User: The target is a HIRAN domain-containing protein from an Acidobacteriota bacterium, possibly just one domain of it: MREVVSGTPPWAGKARIELFGNRDVAIVGTSYHQDVLARIAGDALKRREHVAFTALIVPEPENPHDPNAVAVVADGLGPVGYFGRRDAVRYRAMAAELLRRRAVGACEAFLTGGWTDEATIGVRLEIEGPEDTAQQVRAHRA

The starting design is a 77-residue minibinder: MSAIERFIAAAAEELDEEELRELLAAYDEVKDDLPESEVMTILMQAFPRIRRARGPNSPRIREIIRKYYEELRKLMR

Predicted structure:
């Protein structure tokens, strides 16, 4: 029996639950993922264009630094950051519902900043507040 | 027109024929069995998911979601 090849993403093959809303939730840790974000942006941010992409919302209950951690992944490209620590706590109900369903969230996201070489590119998620977002997960029909 | 009917009409302007058929099929599956607010939530989840098959959503899709989320909040009262 050959050992399992490491590196299978934890979001691979999971059901996706669409989330939507009017809050722009800022993502942290984007400075570590500028290569991915620059690939999404191309030249569009230098032209001040709106750059959207699909983000996956991936709870990490086994994260050794924060059991509330919620990773954010650019679909098809890889991780781009995390919910900030305060938002991870606020969105615990959403994360719990996703975990119970063995699912990840999917939402519209957009890039911010990056208008100069010295400005880092940020990410905001277009989802709603914590209670409404949890209700959206609960309402989901396969 | 109900909030759901107004949402479907707005979404129809941004969907091609096959996409609209898919949205209407989702509506038909649930419209008689669920409360109005839950039906609307399901459609508002389906719309961006369906449209995104052609790539990231446009600013117009965002505006429609924003507008009709306010209508949904009224139904959830």
């Amino acid at each position: 029996m050959r050992e399992v090849v490491s590196g299978t993403p934890p979001w691979a093959g999971k059901a996706r639950i669409e989330l939507f809303g009017n809050r722009d939730v800022a993502i942290v840790g984007t400075s570590y993922h500028q290569d991915v974000l620059a690939r999404i942006a191309g030249d569009a941010l230098k032209r001040r264009e709106h750059v959207a992409f699909t983000a996956l919302i991936v709870p990490e209950p086994e994260n050794p630094h924060d059991p509330n951690a919620v990773a954010v992944v650019a679909d098809g490209l890889g991780p781009v950051g995390y919910f900030g620590r305060r938002d991870a706590v606020r969105y615990r109900a959403m994360a719990a519902e996703l975990l119970r369903r063995r699912a990840v969230g999917a939402c519209e996201a957009f890039l911010t900043g990056g208008w100069t070489d010295e400005a880092t590119i940020g990410v905001r998620l277009e989802i709603e507040g914590p209670e409404d977002t949890a209700q959206q997960v609960r309402a989901h029909r396969a | 027109m109900s909030a759901i009917e107004r949402f479907i009409a707005a979404a129809a302007e941004e969907l091609d024929e096959e996409e609209l058929r898919e949205l209407l099929a989702a509506y038909d599956e649930v419209k008689d069995d669920l409360p109005e607010s839950e039906v609307m939530t399901i459609l508002m989840q389906a719309f961006p998911r369906i449209r995104r098959a052609r790539g990231p959503n446009s600013p117009r899709i965002r505006e429609i979601i924003r507008k009709y989320y306010e209508e949904l909040r009224k139904l959830m009262r």

What is the site like?

Reply: The target's surface combines strands bearing Glu18, Glu108 and Glu126, loops bearing Phe20, Asn22, His140 and Arg141, and a helix bearing Gln136 and Ala139. Every structure and binding verdict here comes from computation rather than experiment. Each candidate is built on and compared with the baseline, the best design so far. The starting design has no reliable pose, so its contacts are unknown.

User: Classify the effect on binding of isoleucine in place of Leu34, in a binder loop: increased, decreased or unchanged.

Reply: Decreased, in the prediction. The side chain now branches nearer the backbone, but there is no trustworthy pose to explain the loss.

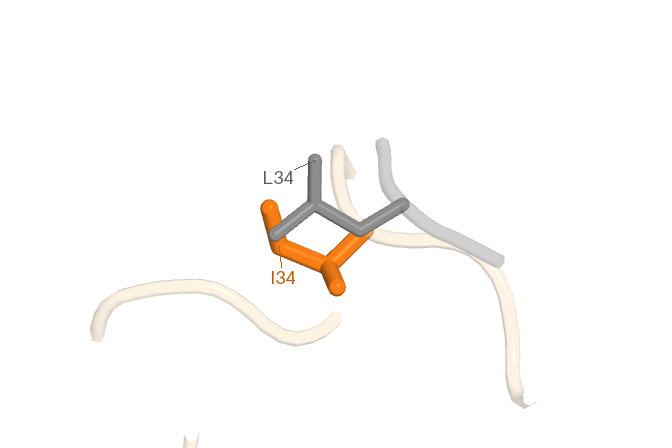
Isoleucine (orange) in place of binder Leu34 (gray), with the old binder overlaid on the new pose and no target residue (blue in other views) close enough to draw. The close-ups each come from a single predicted structure, whose polar contacts are dashed; only those that persist from model to model count as bonds in the text.

User: Does tryptophan in place of Leu72, in binder helix 4, disrupt association?

Reply: Yes, predicted association is disrupted. Tryptophan is much bulkier, though the placement is too uncertain to blame a clash.

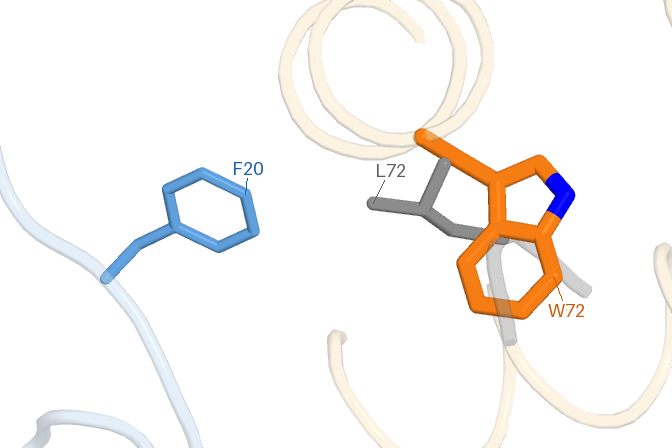
Tryptophan in place of binder Leu72, with target Phe20.

User: Is isoleucine in place of Met44, in binder helix 3, affinity-enhancing, affinity-reducing or neutral?

Reply: Affinity-reducing, as modelled. The pose remains unresolved; a stiff, branched side chain may suit this spot less than flexible methionine.

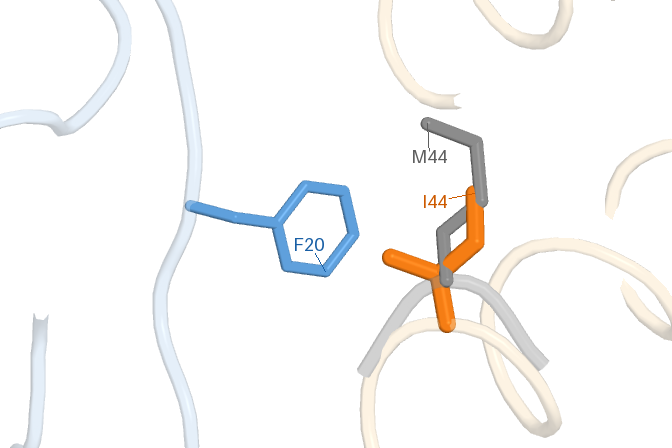
Isoleucine in place of binder Met44, with target Phe20.

User: How does binding change with arginine in place of Gln45, in binder helix 3?

Reply: It is predicted to decrease. Arginine adds length and positive charge, but no dependable contacts show whether either is responsible.

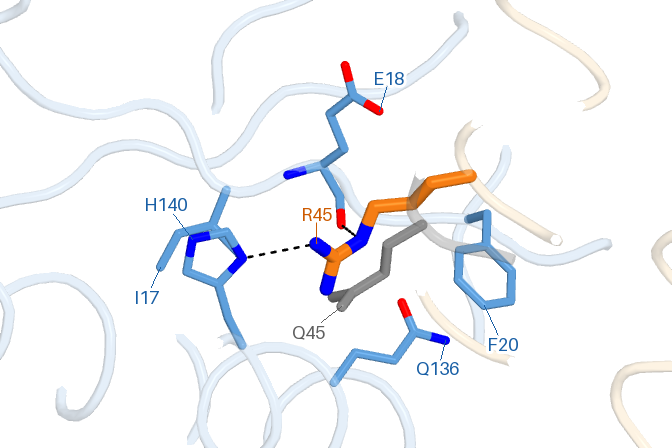
Arginine in place of binder Gln45, with target Glu18, Phe20, Gln136 and His140.

User: Does the binder associate less well with threonine in place of loop residue Ser2, plus isoleucine in place of Thr41 and alanine in place of Arg49 in helix 3?

Reply: Yes, computed association weakens. No clear pose emerges, and the three effects cannot be separated.

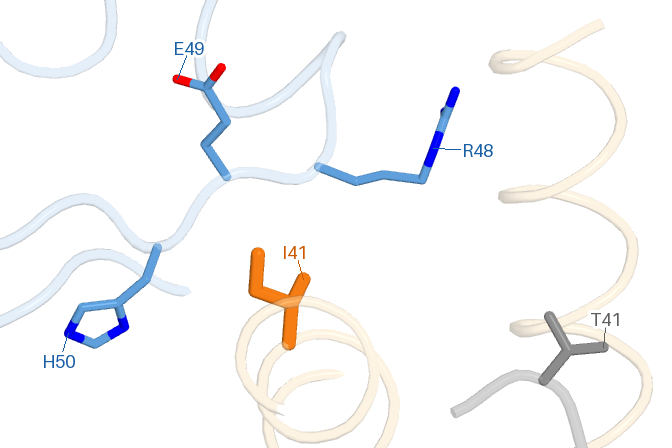
Isoleucine in place of binder Thr41, old binder overlaid, with target Arg48, Glu49 and His50.

User: Classify the candidate with methionine in place of Leu34, aspartate in place of Arg49 and, in helix 4, glutamine in place of Arg66.

Reply: Affinity-reducing, by prediction. The binder becomes more negative, but its placement is uncertain and so is the cause.

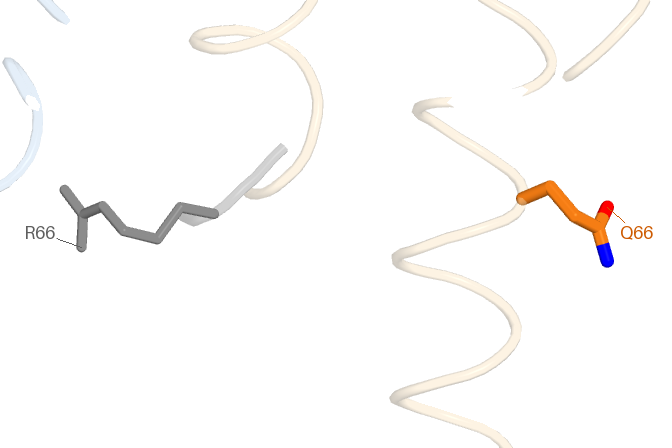
Glutamine in place of binder Arg66, old binder overlaid.

User: What happens to binding with phenylalanine in place of Tyr69, tyrosine in place of Leu72 and phenylalanine in place of Arg73, all in binder helix 4?

Reply: Modelled binding decreases. This more aromatic helix finds no convincing position on the target.

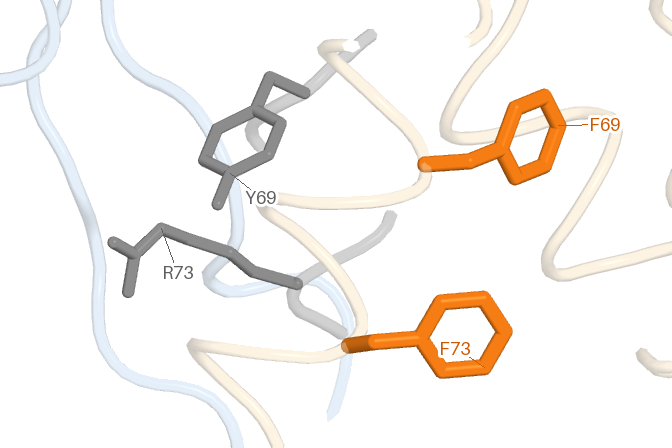
Phenylalanines in place of binder Tyr69 and Arg73, old binder overlaid.

User: Does tyrosine in place of Glu38, in binder helix 3, disrupt association?

Reply: Yes, it is expected to. An acid gives way to an aromatic ring, with no reliable contacts to interpret.

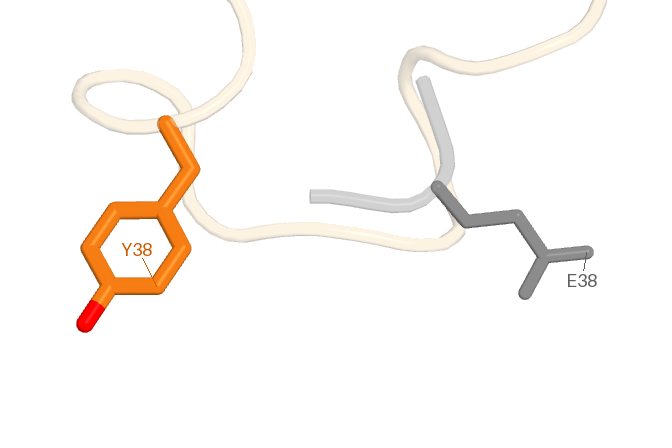
Tyrosine in place of binder Glu38, old binder overlaid.

User: Classify the candidate with methionines in place of Arg49 and Arg52, in helix 3, and tyrosine in place of Arg66.

Reply: Affinity-reducing, as computed. Three positive charges disappear together, and the pose stays undetermined.

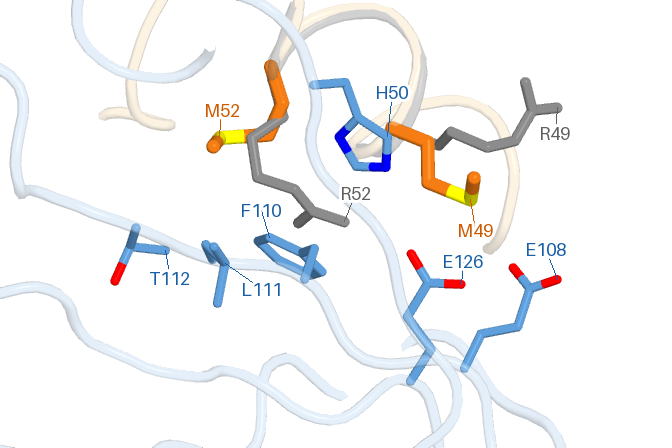
Methionines in place of binder Arg49 and Arg52, old binder overlaid, with target residues including His50, Glu108 and Glu126.

User: Does binding rise, fall or hold when the binder has serine in place of Thr41 and, in helix 4, aspartate in place of Arg62 and lysine in place of Tyr69?

Reply: Predicted binding falls, again without a pose firm enough to say why. The starting design is still the baseline.

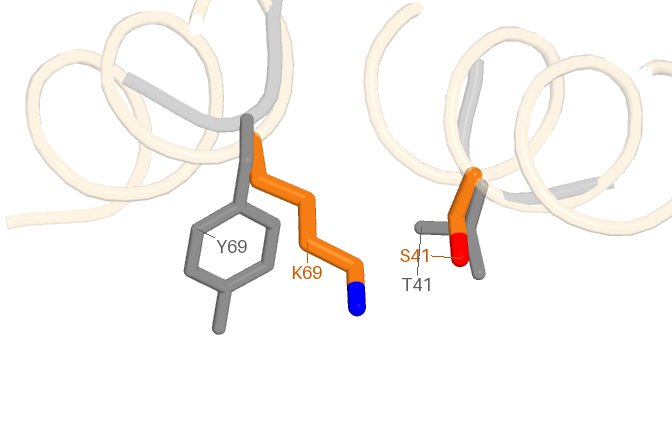
Lysine in place of binder Tyr69 and serine in place of Thr41, old binder overlaid.

User: Classify the candidate with leucine in place of Pro48 and arginine in place of Ala53, in helix 3, and glutamine in place of the terminal Arg77.

Reply: Strongly affinity-enhancing in the prediction, and all three substitutions enter the baseline. Binder Leu48 rests against target Glu18 and Phe20, while the new Arg53 and Gln77 make no lasting target contact. Replacing proline plausibly regularizes the helix while supplying a hydrophobic partner for the target's ring, although no candidate isolates that substitution.

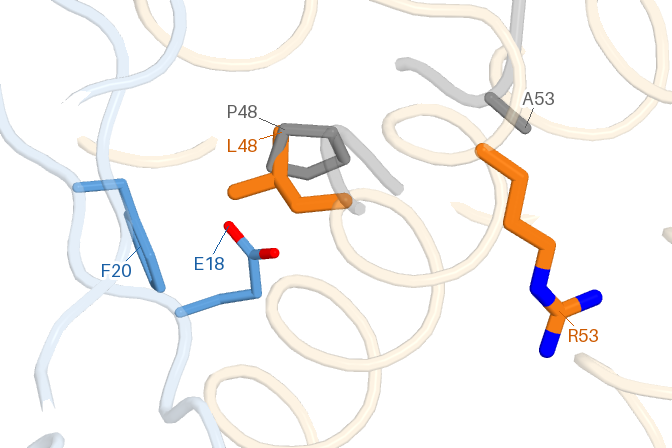
Leucine in place of binder Pro48 and arginine in place of Ala53, with target Glu18 and Phe20.

User: Binder Arg66 lies against target Asn22 and hydrogen-bonds to it through its own backbone. Classify the effect of lysine in place of Arg66.

Reply: Predicted binding is essentially unchanged, so the baseline keeps arginine. Lysine preserves both interactions, probably because a backbone bond does not need arginine's tip. Elsewhere, binder Arg52 and Arg62 lose their packing with target Cys107 and His50, respectively, at little apparent cost.

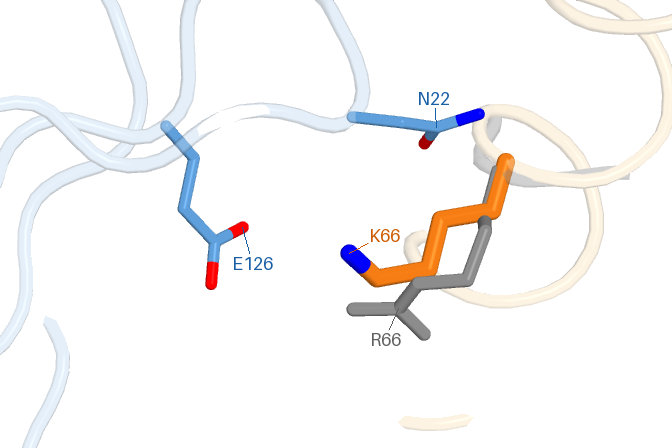
Lysine in place of binder Arg66, with target Asn22 and Glu126.

User: Binder Leu72 touches target Phe20. Does phenylalanine in place of Leu72 disrupt association?

Reply: Yes, modelled association is disrupted, and leucine stays. The new ring holds no consistent target contact, and binder Gln45 loses its packing against target His140. Since tryptophan also does worse, this position seems to suit a compact aliphatic side chain better than an aromatic one.

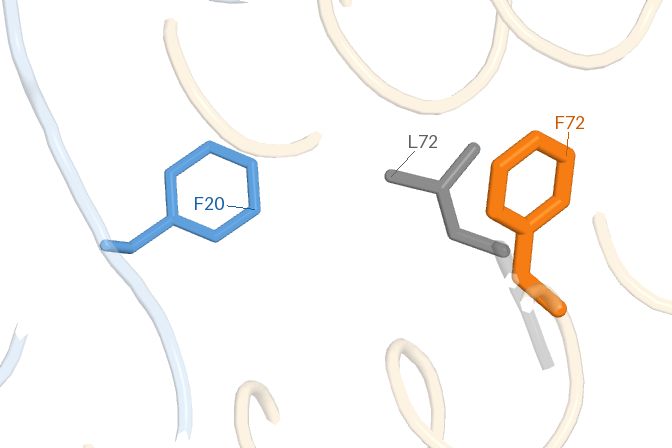
Phenylalanine in place of binder Leu72, with target Phe20.

User: Binder Leu43, in helix 3, has no stable target contact. Is valine in place of Leu43 affinity-enhancing, affinity-reducing or neutral?

Reply: Affinity-enhancing, as predicted, and valine joins the baseline. It does not engage the target either, so contacts do not explain the gain. A smaller side chain might adjust how the binder's helices fit together.

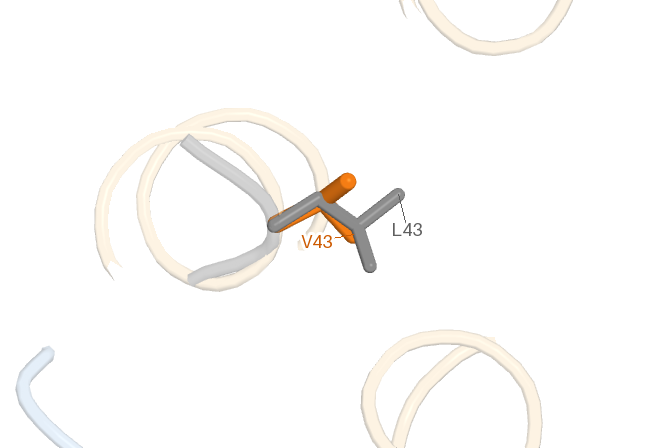
Valine in place of binder Leu43.

User: The binder's own Glu18, in helix 2, also lacks a lasting target contact. What does alanine in place of Glu18 do to binding?

Reply: Computed binding is about the same, and the baseline stands. Alanine likewise finds no partner on the target, suggesting that this position contributes little to the interface.

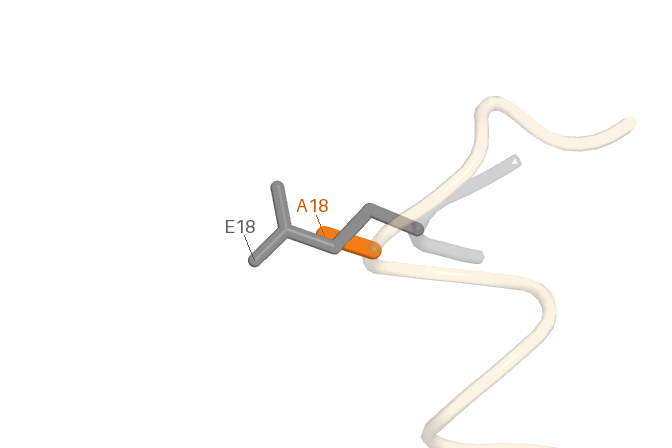
Alanine in place of binder Glu18.

User: Binder Thr41 sits against target Gln136 and Ala139. Does isoleucine in place of Thr41, on its own, disrupt association?

Reply: No, predicted association is promoted, and isoleucine is carried forward. It meets the same two residues, although binder Glu38 loses a salt bridge to target Arg141 and binder Tyr69 loses contact with target Asn22. A larger, nonpolar side chain probably covers this part of the target helix better. The earlier candidate containing it differs in having two accompanying substitutions and no settled interface.

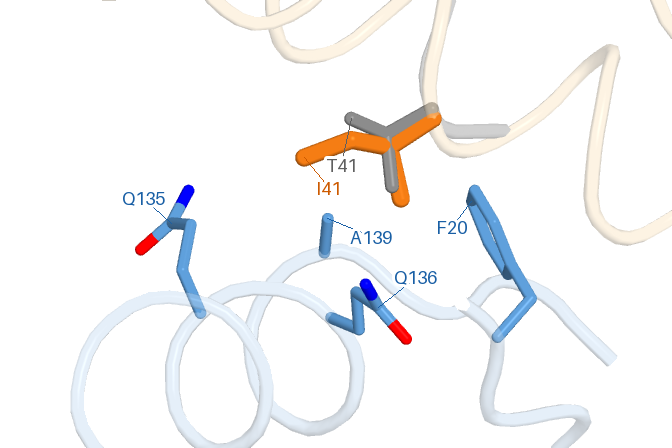
Isoleucine in place of binder Thr41, with target Phe20, Gln135, Gln136 and Ala139.

User: Binder Met44 leans on target Phe20. Classify the candidate with leucine in place of Met44.

Reply: Affinity-reducing, as modelled, so methionine remains. Leucine still touches target Phe20, binder Ile41 now reaches it too, and the two contacts just lost return. However, binder Arg52 loses its packing with target Glu18 and its salt bridge to target Glu108, and binder Asn57 loses its backbone hydrogen bond to that same Glu108. With isoleucine also unfavorable, unbranched methionine may let the whole helix seat better.

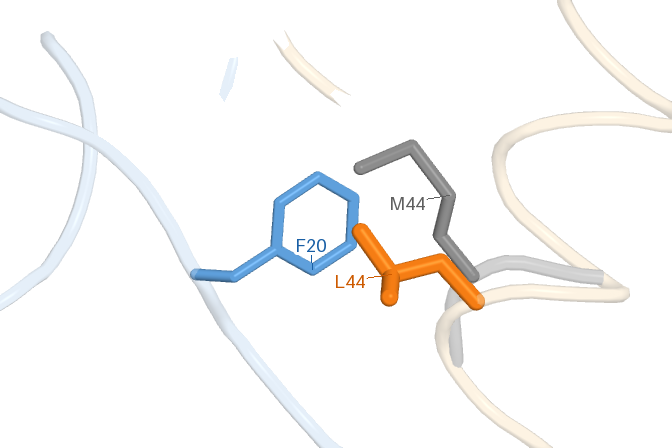
Leucine in place of binder Met44, with target Phe20.

User: Binder Gln45 hydrogen-bonds to the target backbone at Glu18 and Gln136, and packs against target Glu18, Phe20 and His140. Classify the effect of asparagine in place of Gln45.

Reply: Predicted binding is greatly decreased, and the baseline keeps glutamine. Of those interactions, asparagine retains only the bond to target Glu18. Binder Arg52 and Leu72 also lose packing with target Glu18 and Phe20, respectively, though binder Arg62 gains a hydrogen bond to target His50. One carbon shorter, asparagine probably cannot span both backbone sites. Arginine's earlier result suggests that length alone is not enough.

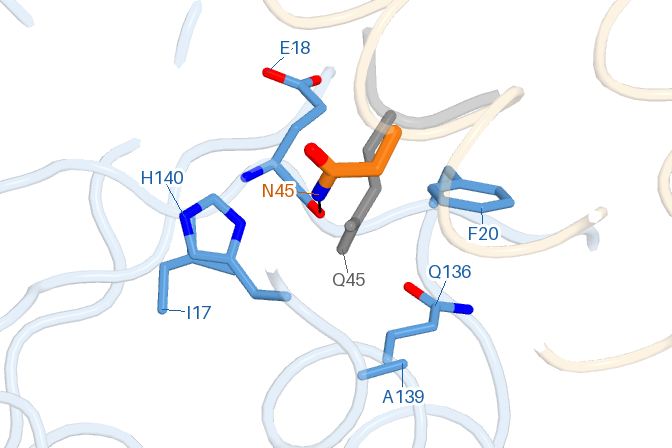
Asparagine in place of binder Gln45, with target Glu18, Phe20, Gln136 and His140.

User: Binder Leu34 and Glu38 only graze target Arg141 and Gln135, respectively, while binder Ile42, in helix 3, rests on that arginine. Is association disrupted by methionine in place of Leu34, phenylalanine in place of Glu38 and methionine in place of Ile42?

Reply: Yes, in the prediction, and none is kept. Binder Met34 has no persistent target contact, Phe38 meets target Gln135 and Ala139, and binder Met42 meets target Ala139 and Arg141. The added packing does not explain the decline, and no single substitution can be blamed.

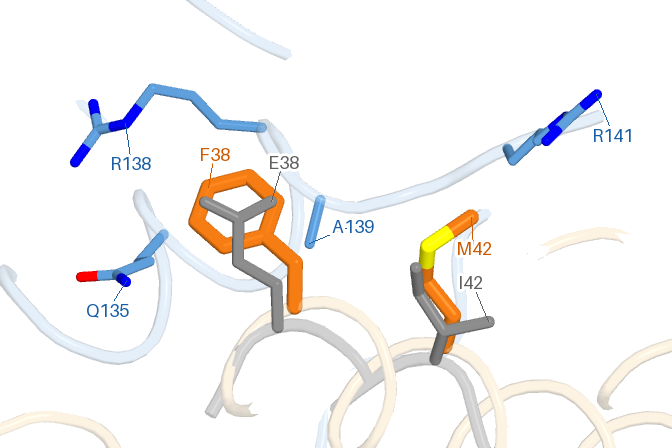
Methionine in place of binder Ile42 and phenylalanine in place of Glu38, with target Gln135, Arg138, Ala139 and Arg141.

User: Which design is best overall?

Reply: The one carrying Ile41, Val43, Leu48, Arg53 and Gln77, which has a confidently modelled interface and far better predicted binding than the start: MSAIERFIAAAAEELDEEELRELLAAYDEVKDDLPESEVMIIVMQAFLRIRRRRGPNSPRIREIIRKYYEELRKLMQ

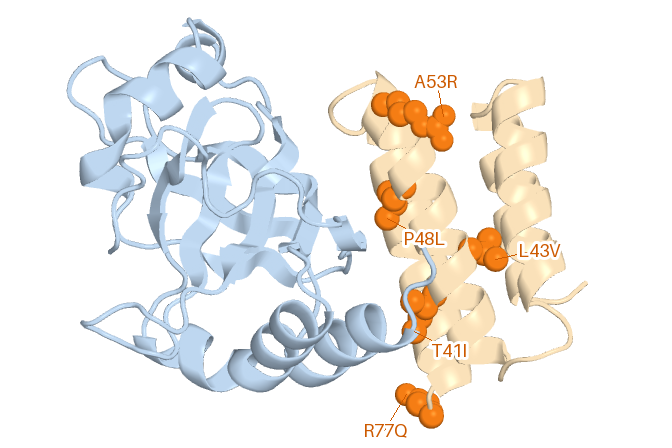
The whole final complex, with the target pale blue, the binder pale orange and the substituted side chains as orange spheres.

User: What does this target want from a binder?

Reply: The predictions favor a hydrophobic cradle around target Phe20, built from binder Met44 and Leu48 in helix 3 and Ile65, Tyr69 and Leu72 in helix 4. Beside it, they favor glutamine at binder position 45 to bridge two stretches of target backbone, nonpolar Ile41 against target Gln136 and Ala139, and binder Ile42 against target Arg141. Binder Val43 appears to help indirectly.

Around that core, positive side chains meet the target's acids. Binder Arg52 forms salt bridges with target Glu18 and Glu108, binder Arg62 with target Glu126, and binder Arg73 with target Glu128. Binder Tyr69 also hydrogen-bonds to target Asp132, though none of these four is tested alone. The binder's backbone at Asn57 and Arg66 bonds to target Glu108 and Asn22, respectively, and lysine serves about as well at position 66.

The predictions argue against aromatic rings at binder position 72, branched side chains at 44, asparagine or arginine at 45 and, less certainly, proline at 48. They favor side chains that fit while preserving the surrounding interactions, since extra contacts alone do not ensure a gain.